Nanobody design against a thioesterase from a Desulfobacteraceae bacterium

The surface this nanobody covers on the thioesterase includes an acidic stretch of helix, the short loop after it, residues near the N-terminus, and a C-terminal loop rich in leucine, proline and glycine. All structures and binding outcomes here are computational predictions, and none has been measured.

Target sequence: MLKEMSAKEPFTRLLDIKTLEVKAGYARVQAKIVKDMLNIHSITHGGALFGLVDEAFELASNSHGRVALALNMNITFFASTGEGDVLTAEAKEVFRSNRTATYQIDVTKGEENLIAKCQALVYRKRQPLPGLEEGDKT

Starting nanobody: QVQLVESGGGLVQAGDSLRLSCAASGRTDSVLVMGWFRQAPGKERERVASILLVDDKTDYADSVKGRFTISRDNAKRTLYLQMNTLKPEDTAVYYCAAYRVRYGMYWGQGTQVTVSS

Computed backbone of the complex, before any changes:
Amino acid sequence: MLKEMSAKEPFTRLLDIKTLEVKAGYARVQAKIVKDMLNIHSITHGGALFGLVDEAFELASNSHGRVALALNMNITFFASTGEGDVLTAEAKEVFRSNRTATYQIDVTKGEENLIAKCQALVYRKRQPLPGLEEGDKT
Amino acid sequence: QVQLVESGGGLVQAGDSLRLSCAASGRTDSVLVMGWFRQAPGKERERVASILLVDDKTDYADSVKGRFTISRDNAKRTLYLQMNTLKPEDTAVYYCAAYRVRYGMYWGQGTQVTVSS
């Protein structure tokens, strides 16, 4: 019968990211920072911030129904956060061509407190997402 | 994790209609694609219909175009498959599926549809 793909879910459970909105070329996601996301200095681990950014980015870049593969992601951290903080990542498509697209992802606490920025580039495959019909390639 | 539970299958006669439902729970807010697949005895699982959740763009296998309609109710987190003009060759276990980027496909347990002539 159907096999649960549970081996691919442990990272998602750790971050507990909620999706607030997904549109063509856009996504907004949110997570609350918990104790397990902190580094040894008791501030939010950069890896947790990057995980939040990556979720928004992957939803936005794949929102057009085609497989999009990350080529480059550059993140800058502007402020620290800690346990109990609610962080929002917002991914916006800056430019899209047939083969590439670029995204800007901002992480905020509240509405205007900028925590991090990421610029990202994808390679856009002709291949549709799993579950969508792929016609004859010839 | 995403949990999918199908319902609405059964035994019907050729020409009848059935409506399948799929209740989705868990991390459904990050699902980009949902769809229906089916597997007949001795055959591989095949896609029946799919929907891209961003814009509700639908796609159908040629064998069901014009007879089956996929739809959803966002408020109830439910996916539907309306199956009209059923034929014996539509006999299969029907599976609801959901796709999350990076995590792959999640599958329901399936519901049996049997179409007698």

Both chains are numbered sequentially, without an antibody numbering scheme. Every change is made in the nanobody, and each mutant is compared with the parent sequence, meaning the best design up to that point.

The first mutant is V33->I in CDR1, where the valine rests against target L129, G131 and L132. Predicted affinity is much lower, and no reliable bound arrangement emerges. Isoleucine is only one carbon larger, which suggests that the fit against this loop leaves little spare room.

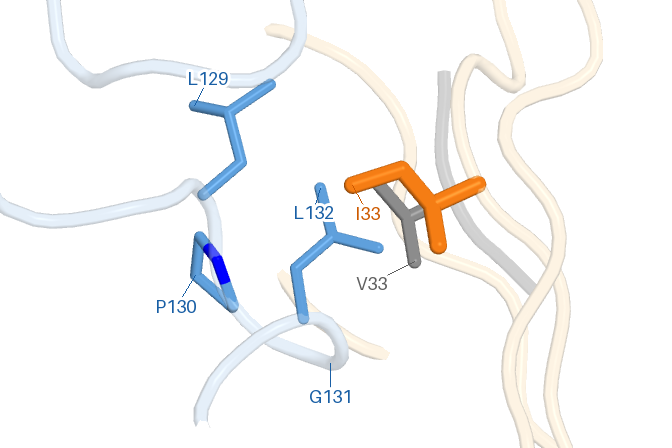
V33->I beside target L129, P130, G131 and L132, with the old side chain gray, the new one orange and target residues blue. Each close-up shows one of several predicted models, with close polar atoms joined by dashes; the text follows the consensus of the predictions, so the two can differ.

D59->G removes a CDR2 aspartate that only grazes target L132. The predicted effect is strongly positive, and this becomes the parent sequence. Glycine makes no lasting contact itself, but framework F37 now meets target G131. Removing a negative charge near target E133, or simply making room, may let the C-terminal loop settle more comfortably.

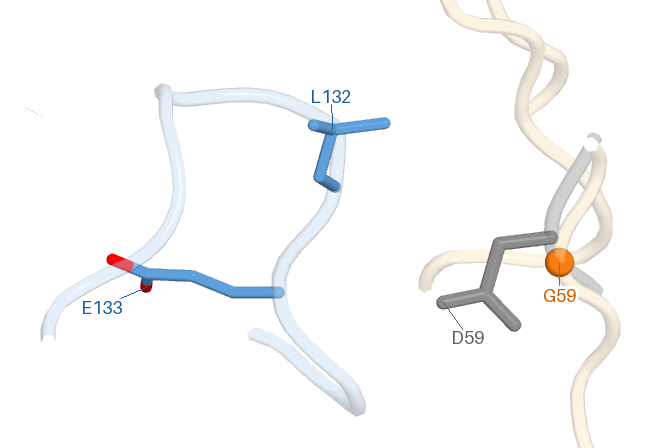
D59->G near target L132 and E133.

The next mutant combines L32->F in CDR1 with Y106->A in CDR3. The leucine lies among target L59, N62 and L129, while the tyrosine has no consistent partner. The pair comes out far behind in the prediction, with no dependable model of the complex. A rigid ring may crowd the leucine's site, though losing the tyrosine could also unsettle CDR3.

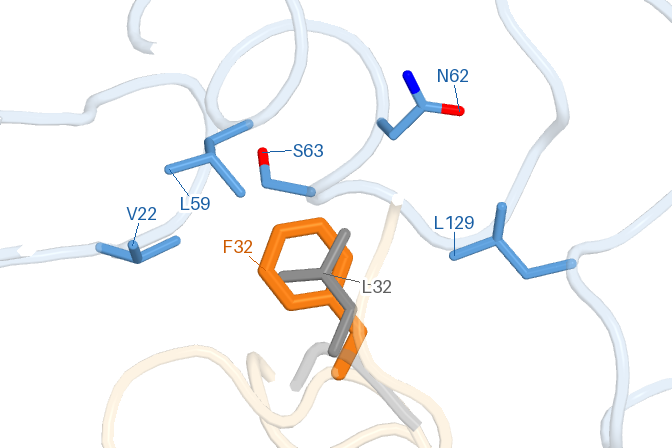
L32->F among target V22, L59, N62, S63 and L129.

D29->F replaces a CDR1 aspartate that touches target T19 and hydrogen-bonds to its backbone. Predicted affinity is about the same, so the parent sequence stays. The ring lies against T19 without the hydrogen bond, and nanobody S30 also reaches that threonine. Added packing may roughly offset the lost polar contact.

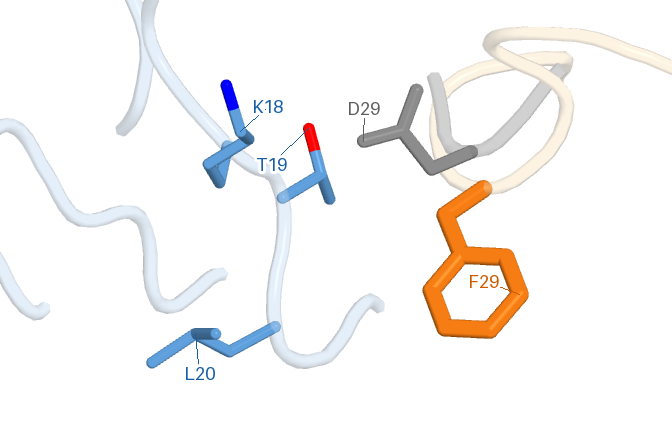
D29->F beside target K18, T19 and L20.

S30->L in CDR1 is paired with R102->D in CDR3. The serine touches target L59, and the arginine forms salt bridges with target D54 and E55 while lying along E58. This mutant is far inferior by the score and cannot be placed on the target with confidence. A carboxylate facing that acidic cluster is a likely source of repulsion, although the bulkier leucine may contribute.

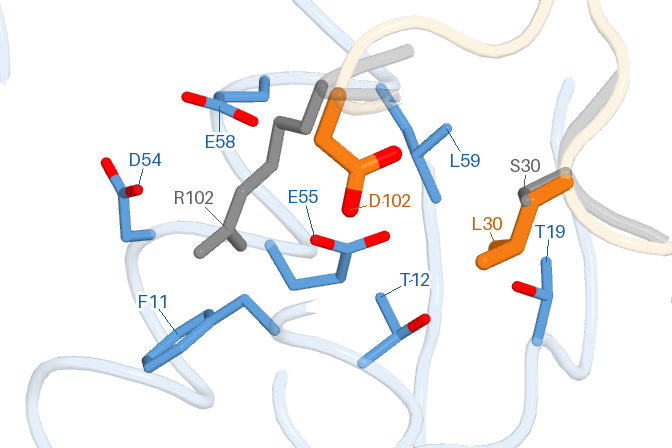
R102->D and S30->L with target T12, T19, D54, E55, E58 and L59.

Another mutant, S30->N with R102->Y, replaces the same serine on target L59 and the same arginine at the acidic cluster. These changes are predicted to impair binding. The asparagine touches target T19 and L59 and hydrogen-bonds to E55, the tyrosine lies against target T12, and nanobody F37 leaves target G131. The new neutral contacts probably fail to make up for the salt bridges.

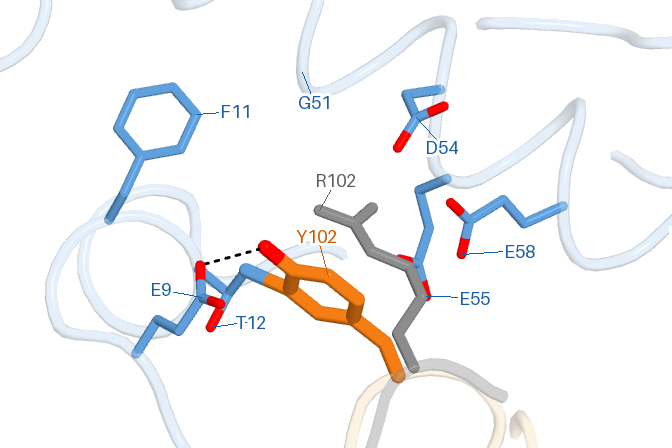
R102->Y near target T12, D54, E55 and E58.

R27->K in CDR1 comes with L52->Y in CDR2. The arginine has a salt bridge to target D16 and a hydrogen bond to the I17 backbone, and the leucine touches target G65. The predicted effect is negative. Lysine keeps the arginine's interactions, while tyrosine hydrogen-bonds to the target backbone from N62 to G65 and reaches L132. Framework R47 gains a salt bridge to target D136, but nanobody D29, F37 and S50 lose contacts. Accommodating the tyrosine may disturb the wider fit, though the contacts do not settle which change is responsible.

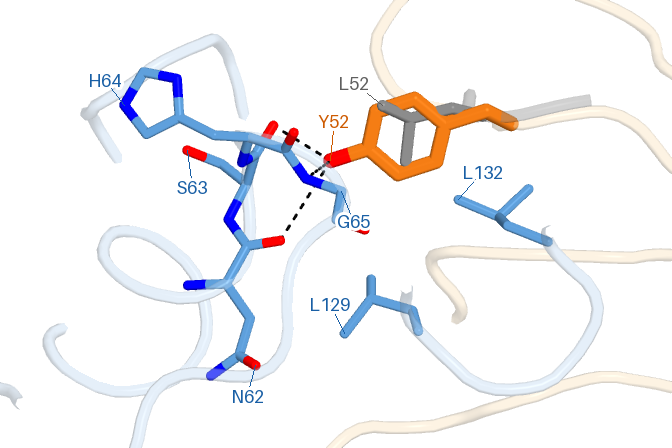
L52->Y with target N62 to G65, L129 and L132.

L52->F and T58->W both lie in CDR2, where the leucine touches target G65 and the threonine has no regular partner. Predicted affinity is higher, and both changes enter the parent sequence. Phenylalanine spreads across target S63, H64, G65 and L132. Tryptophan lies against target T138, and its backbone hydrogen-bonds to that of K137. Nanobody K57 also reaches T138 and R47 pairs with target D136, while F37, S50 and V54 each give up a contact. Filling the space between the target's loops and holding its tail could both help.

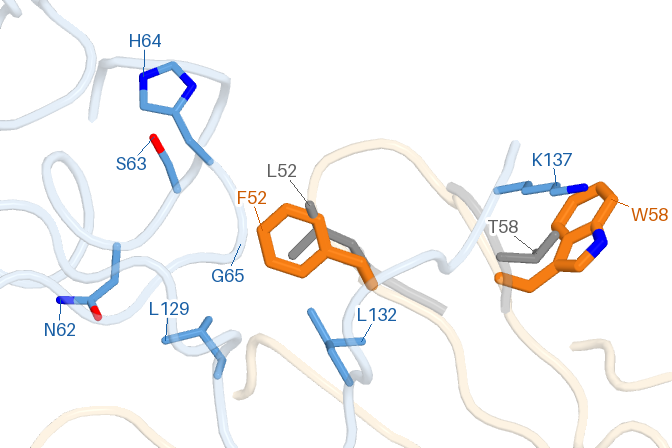
L52->F and T58->W with target N62 to G65, L129, L132 and K137.

The following mutant carries G59->S in CDR2, where glycine just brushes target D136, and Y99->N in CDR3, where tyrosine covers target L129 and P130. Together they are predicted to impair binding severely. Serine only skims target E133 and D136, and asparagine keeps P130 but loses L129. The salt bridges from nanobody R47 to target D136 and from R102 to target E55 also disappear. Reduced nonpolar cover and crowding at position 59 are both plausible causes.

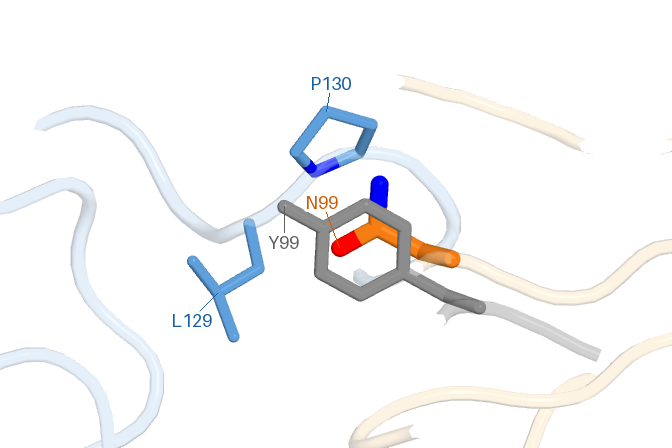
Y99->N beside target L129 and P130.

R102->N alone replaces the arginine that pairs with target D54 and E55 and lies along E58. It falls far behind in the prediction. Asparagine hydrogen-bonds to E55 and still touches E58, but the nanobody shifts and its W58 loses target T138. This single change supports the inference that a long, positive side chain suits the acidic cluster.

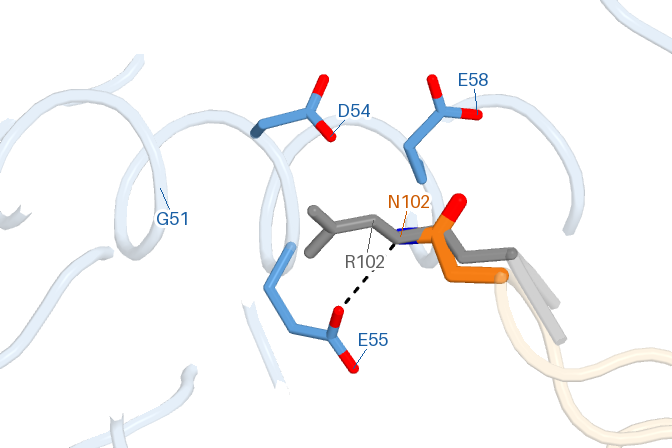
R102->N facing target G51, D54, E55 and E58.

F52->N exchanges the ring that spans target S63, H64, G65 and L132 for a small amide. The mutant is inferior by the score. Only the L132 contact survives, so the ring's coverage of the short loop appears to matter.

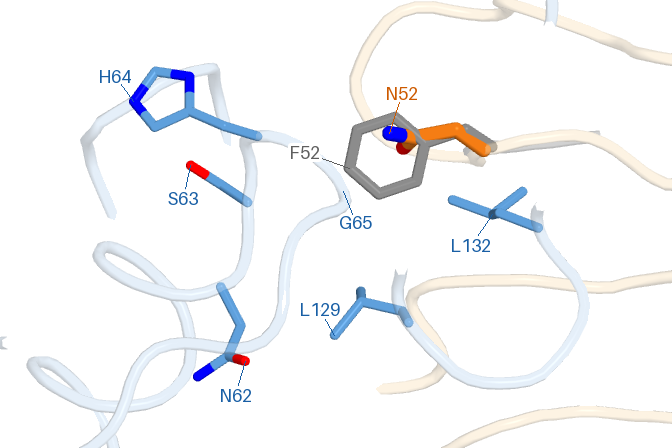
F52->N with target N62 to G65, L129 and L132.

F52->D puts a carboxylate in place of that same ring between the target's loops. Here the predicted effect is strongly negative, and the complex has no trustworthy model. Aspartate is about the size of asparagine, so the steeper drop probably reflects the cost of a negative charge among backbone carbonyls and a leucine.

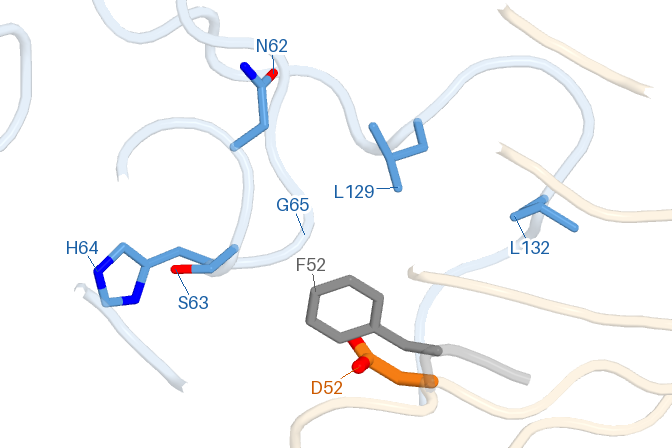
F52->D with target N62 to G65, L129 and L132.

V33->T turns a methyl group into a hydroxyl on the valine facing target L129, G131 and L132. Predicted affinity is lower. Threonine keeps both leucines and hydrogen-bonds to the target's P130 backbone, but no longer rests on G131. Taken with the isoleucine result, this suggests that the site prefers both valine's size and its nonpolar character.

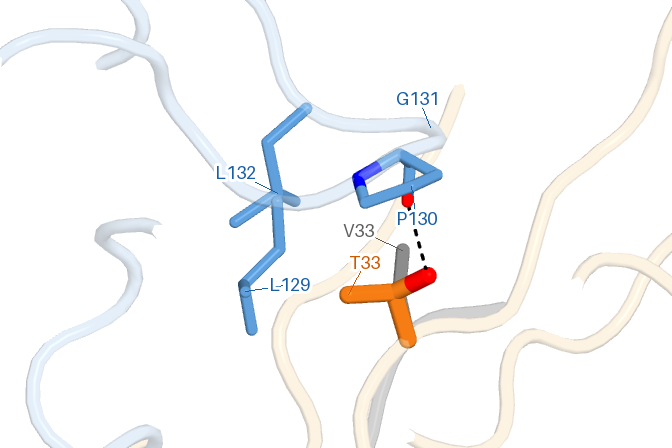
V33->T beside target L129 to L132.

K57->W and W58->N alter neighboring CDR2 residues that both touch target T138, with the tryptophan also bonded to K137 through the backbone. The mutant comes out well behind in the prediction, and its placement on the target is uncertain. Moving the large ring along by one residue, while dropping a positive charge near target D136, may spoil the hold on the tail.

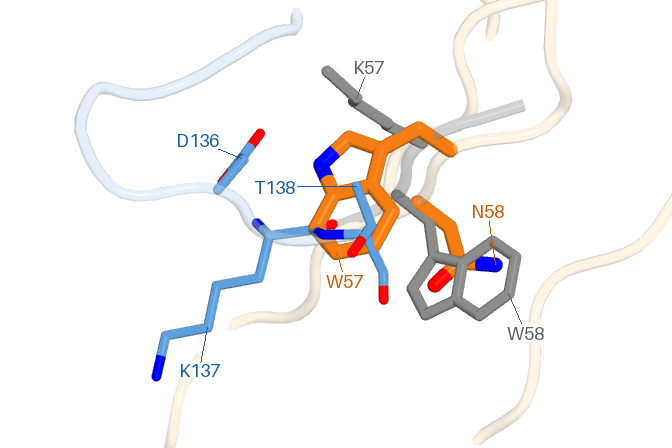
K57->W and W58->N, laid onto the parent's pose, near target D136, K137 and T138.

R27->Y is combined with K57->R. The CDR1 arginine engages target D16 and the I17 backbone, and the CDR2 lysine touches target T138. The pair is predicted to improve binding and becomes the parent sequence. Tyrosine lies on target T12 and hydrogen-bonds to D16, while the new arginine keeps T138 and bonds to the target's H64 backbone. Nanobody Y103 gains a hydrogen bond to target E55, and D29 loses its bonds to target T19. Either the added packing or the link to the short loop could account for the gain.

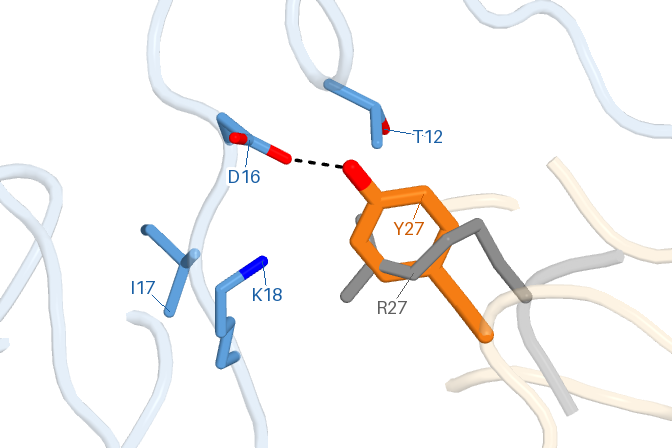
R27->Y with target T12, D16, I17 and K18.

Y27->L and G59->N replace the tyrosine on target T12 and D16 and the glycine at the edge of target D136. Predicted affinity is far lower. Leucine finds no stable partner, and asparagine only grazes target L132 and E133. Nanobody R47 moves from target D136 to G131, L32 leaves target L59, and W58 loses its backbone bond to target K137. Leucine's shorter reach and a side chain displacing the tail may both play a part.

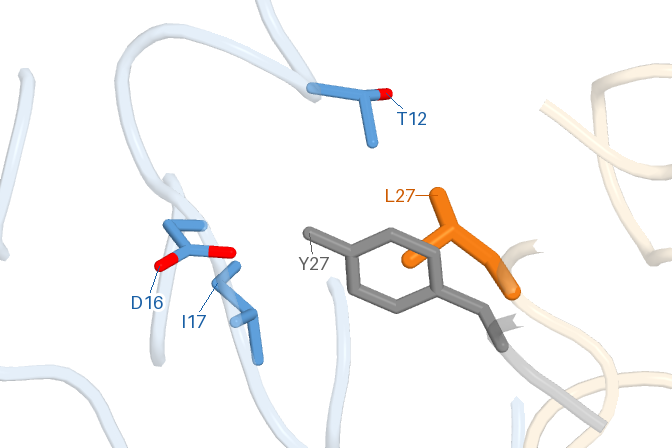
Y27->L near target T12, D16 and I17.

S50->T in CDR2 accompanies V101->Q in CDR3. The serine hydrogen-bonds to the target's G131 backbone, and the valine sits against target E58 and N62. The predicted effect is negative. Both keep their contacts, with threonine also pressing on G131 and glutamine bonding to N62. Nanobody D29, R47 and R57 gain contacts too, while S30 leaves target L59 and Y103 loses its bond to target E55. The contacts do not clearly explain the decline.

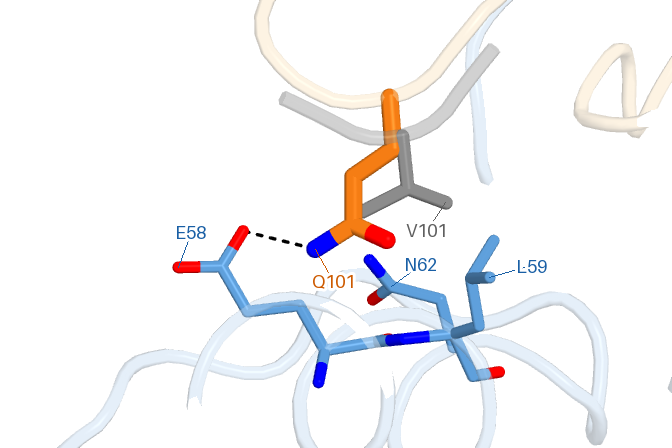
V101->Q beside target E58, L59 and N62.

L32->M and V101->K lengthen the leucine among target L59, N62 and L129 and the valine against target E58 and N62. The mutant is much inferior by the score and yields no convincing complex. Lysine might seem a match for E58, but both side chains adjoin N62, where extra length may be hard to accommodate.

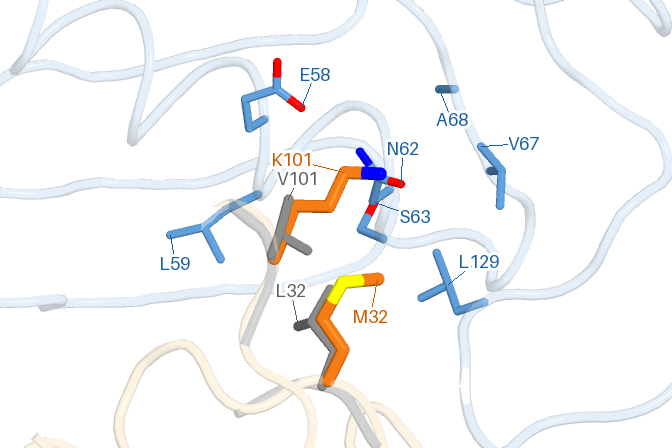
L32->M and V101->K, laid onto the parent's pose, near target E58, L59, N62, S63 and L129.

The best design overall carries R27->Y, L52->F, K57->R, T58->W and D59->G. It comes out far ahead of the starting nanobody in the prediction, and its interface is modelled with confidence.

Final nanobody: QVQLVESGGGLVQAGDSLRLSCAASGYTDSVLVMGWFRQAPGKERERVASIFLVDDRWGYADSVKGRFTISRDNAKRTLYLQMNTLKPEDTAVYYCAAYRVRYGMYWGQGTQVTVSS

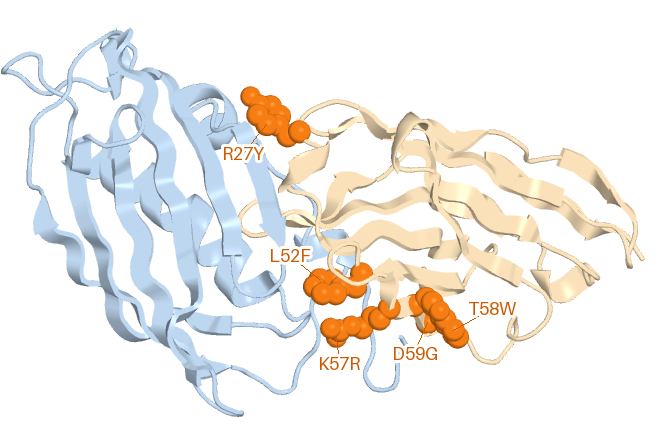
The final complex, with the target pale blue, the nanobody pale orange and side chains that differ from the start as orange spheres.

Against this target, the predictions favor a closely fitted nonpolar center. Nanobody V33 suits the L129 to L132 loop, and F52 spans from that loop to target S63 through G65. L32 and Y99 also cover target L129 and are worth keeping, although they were only replaced alongside other changes. Glycine is favored at nanobody position 59, beside the target's acidic tail.

At the target's D54, E55 and E58, the predictions favor arginine at nanobody position 102. Its salt bridges appear in earlier parent sequences, though the final model shows only its contact with E58. Around the rim, Y27 meets target T12 and D16, R57 reaches target H64 and T138, and W58 and R47 hold the tail. Y27, R57 and W58 each arrived in a pair, so their individual worth is uncertain. Position 29 accepts either aspartate or phenylalanine.

The predictions argue against extra bulk or polarity at nanobody position 33, small polar or acidic residues at 52, aspartate at 59 and loss of the positive charge at 102. More tentatively, they disfavor longer side chains at 32 and 101. Several mutants add hydrogen bonds and still fall behind, so fit and charge look like better guides to this surface than added polar contacts alone.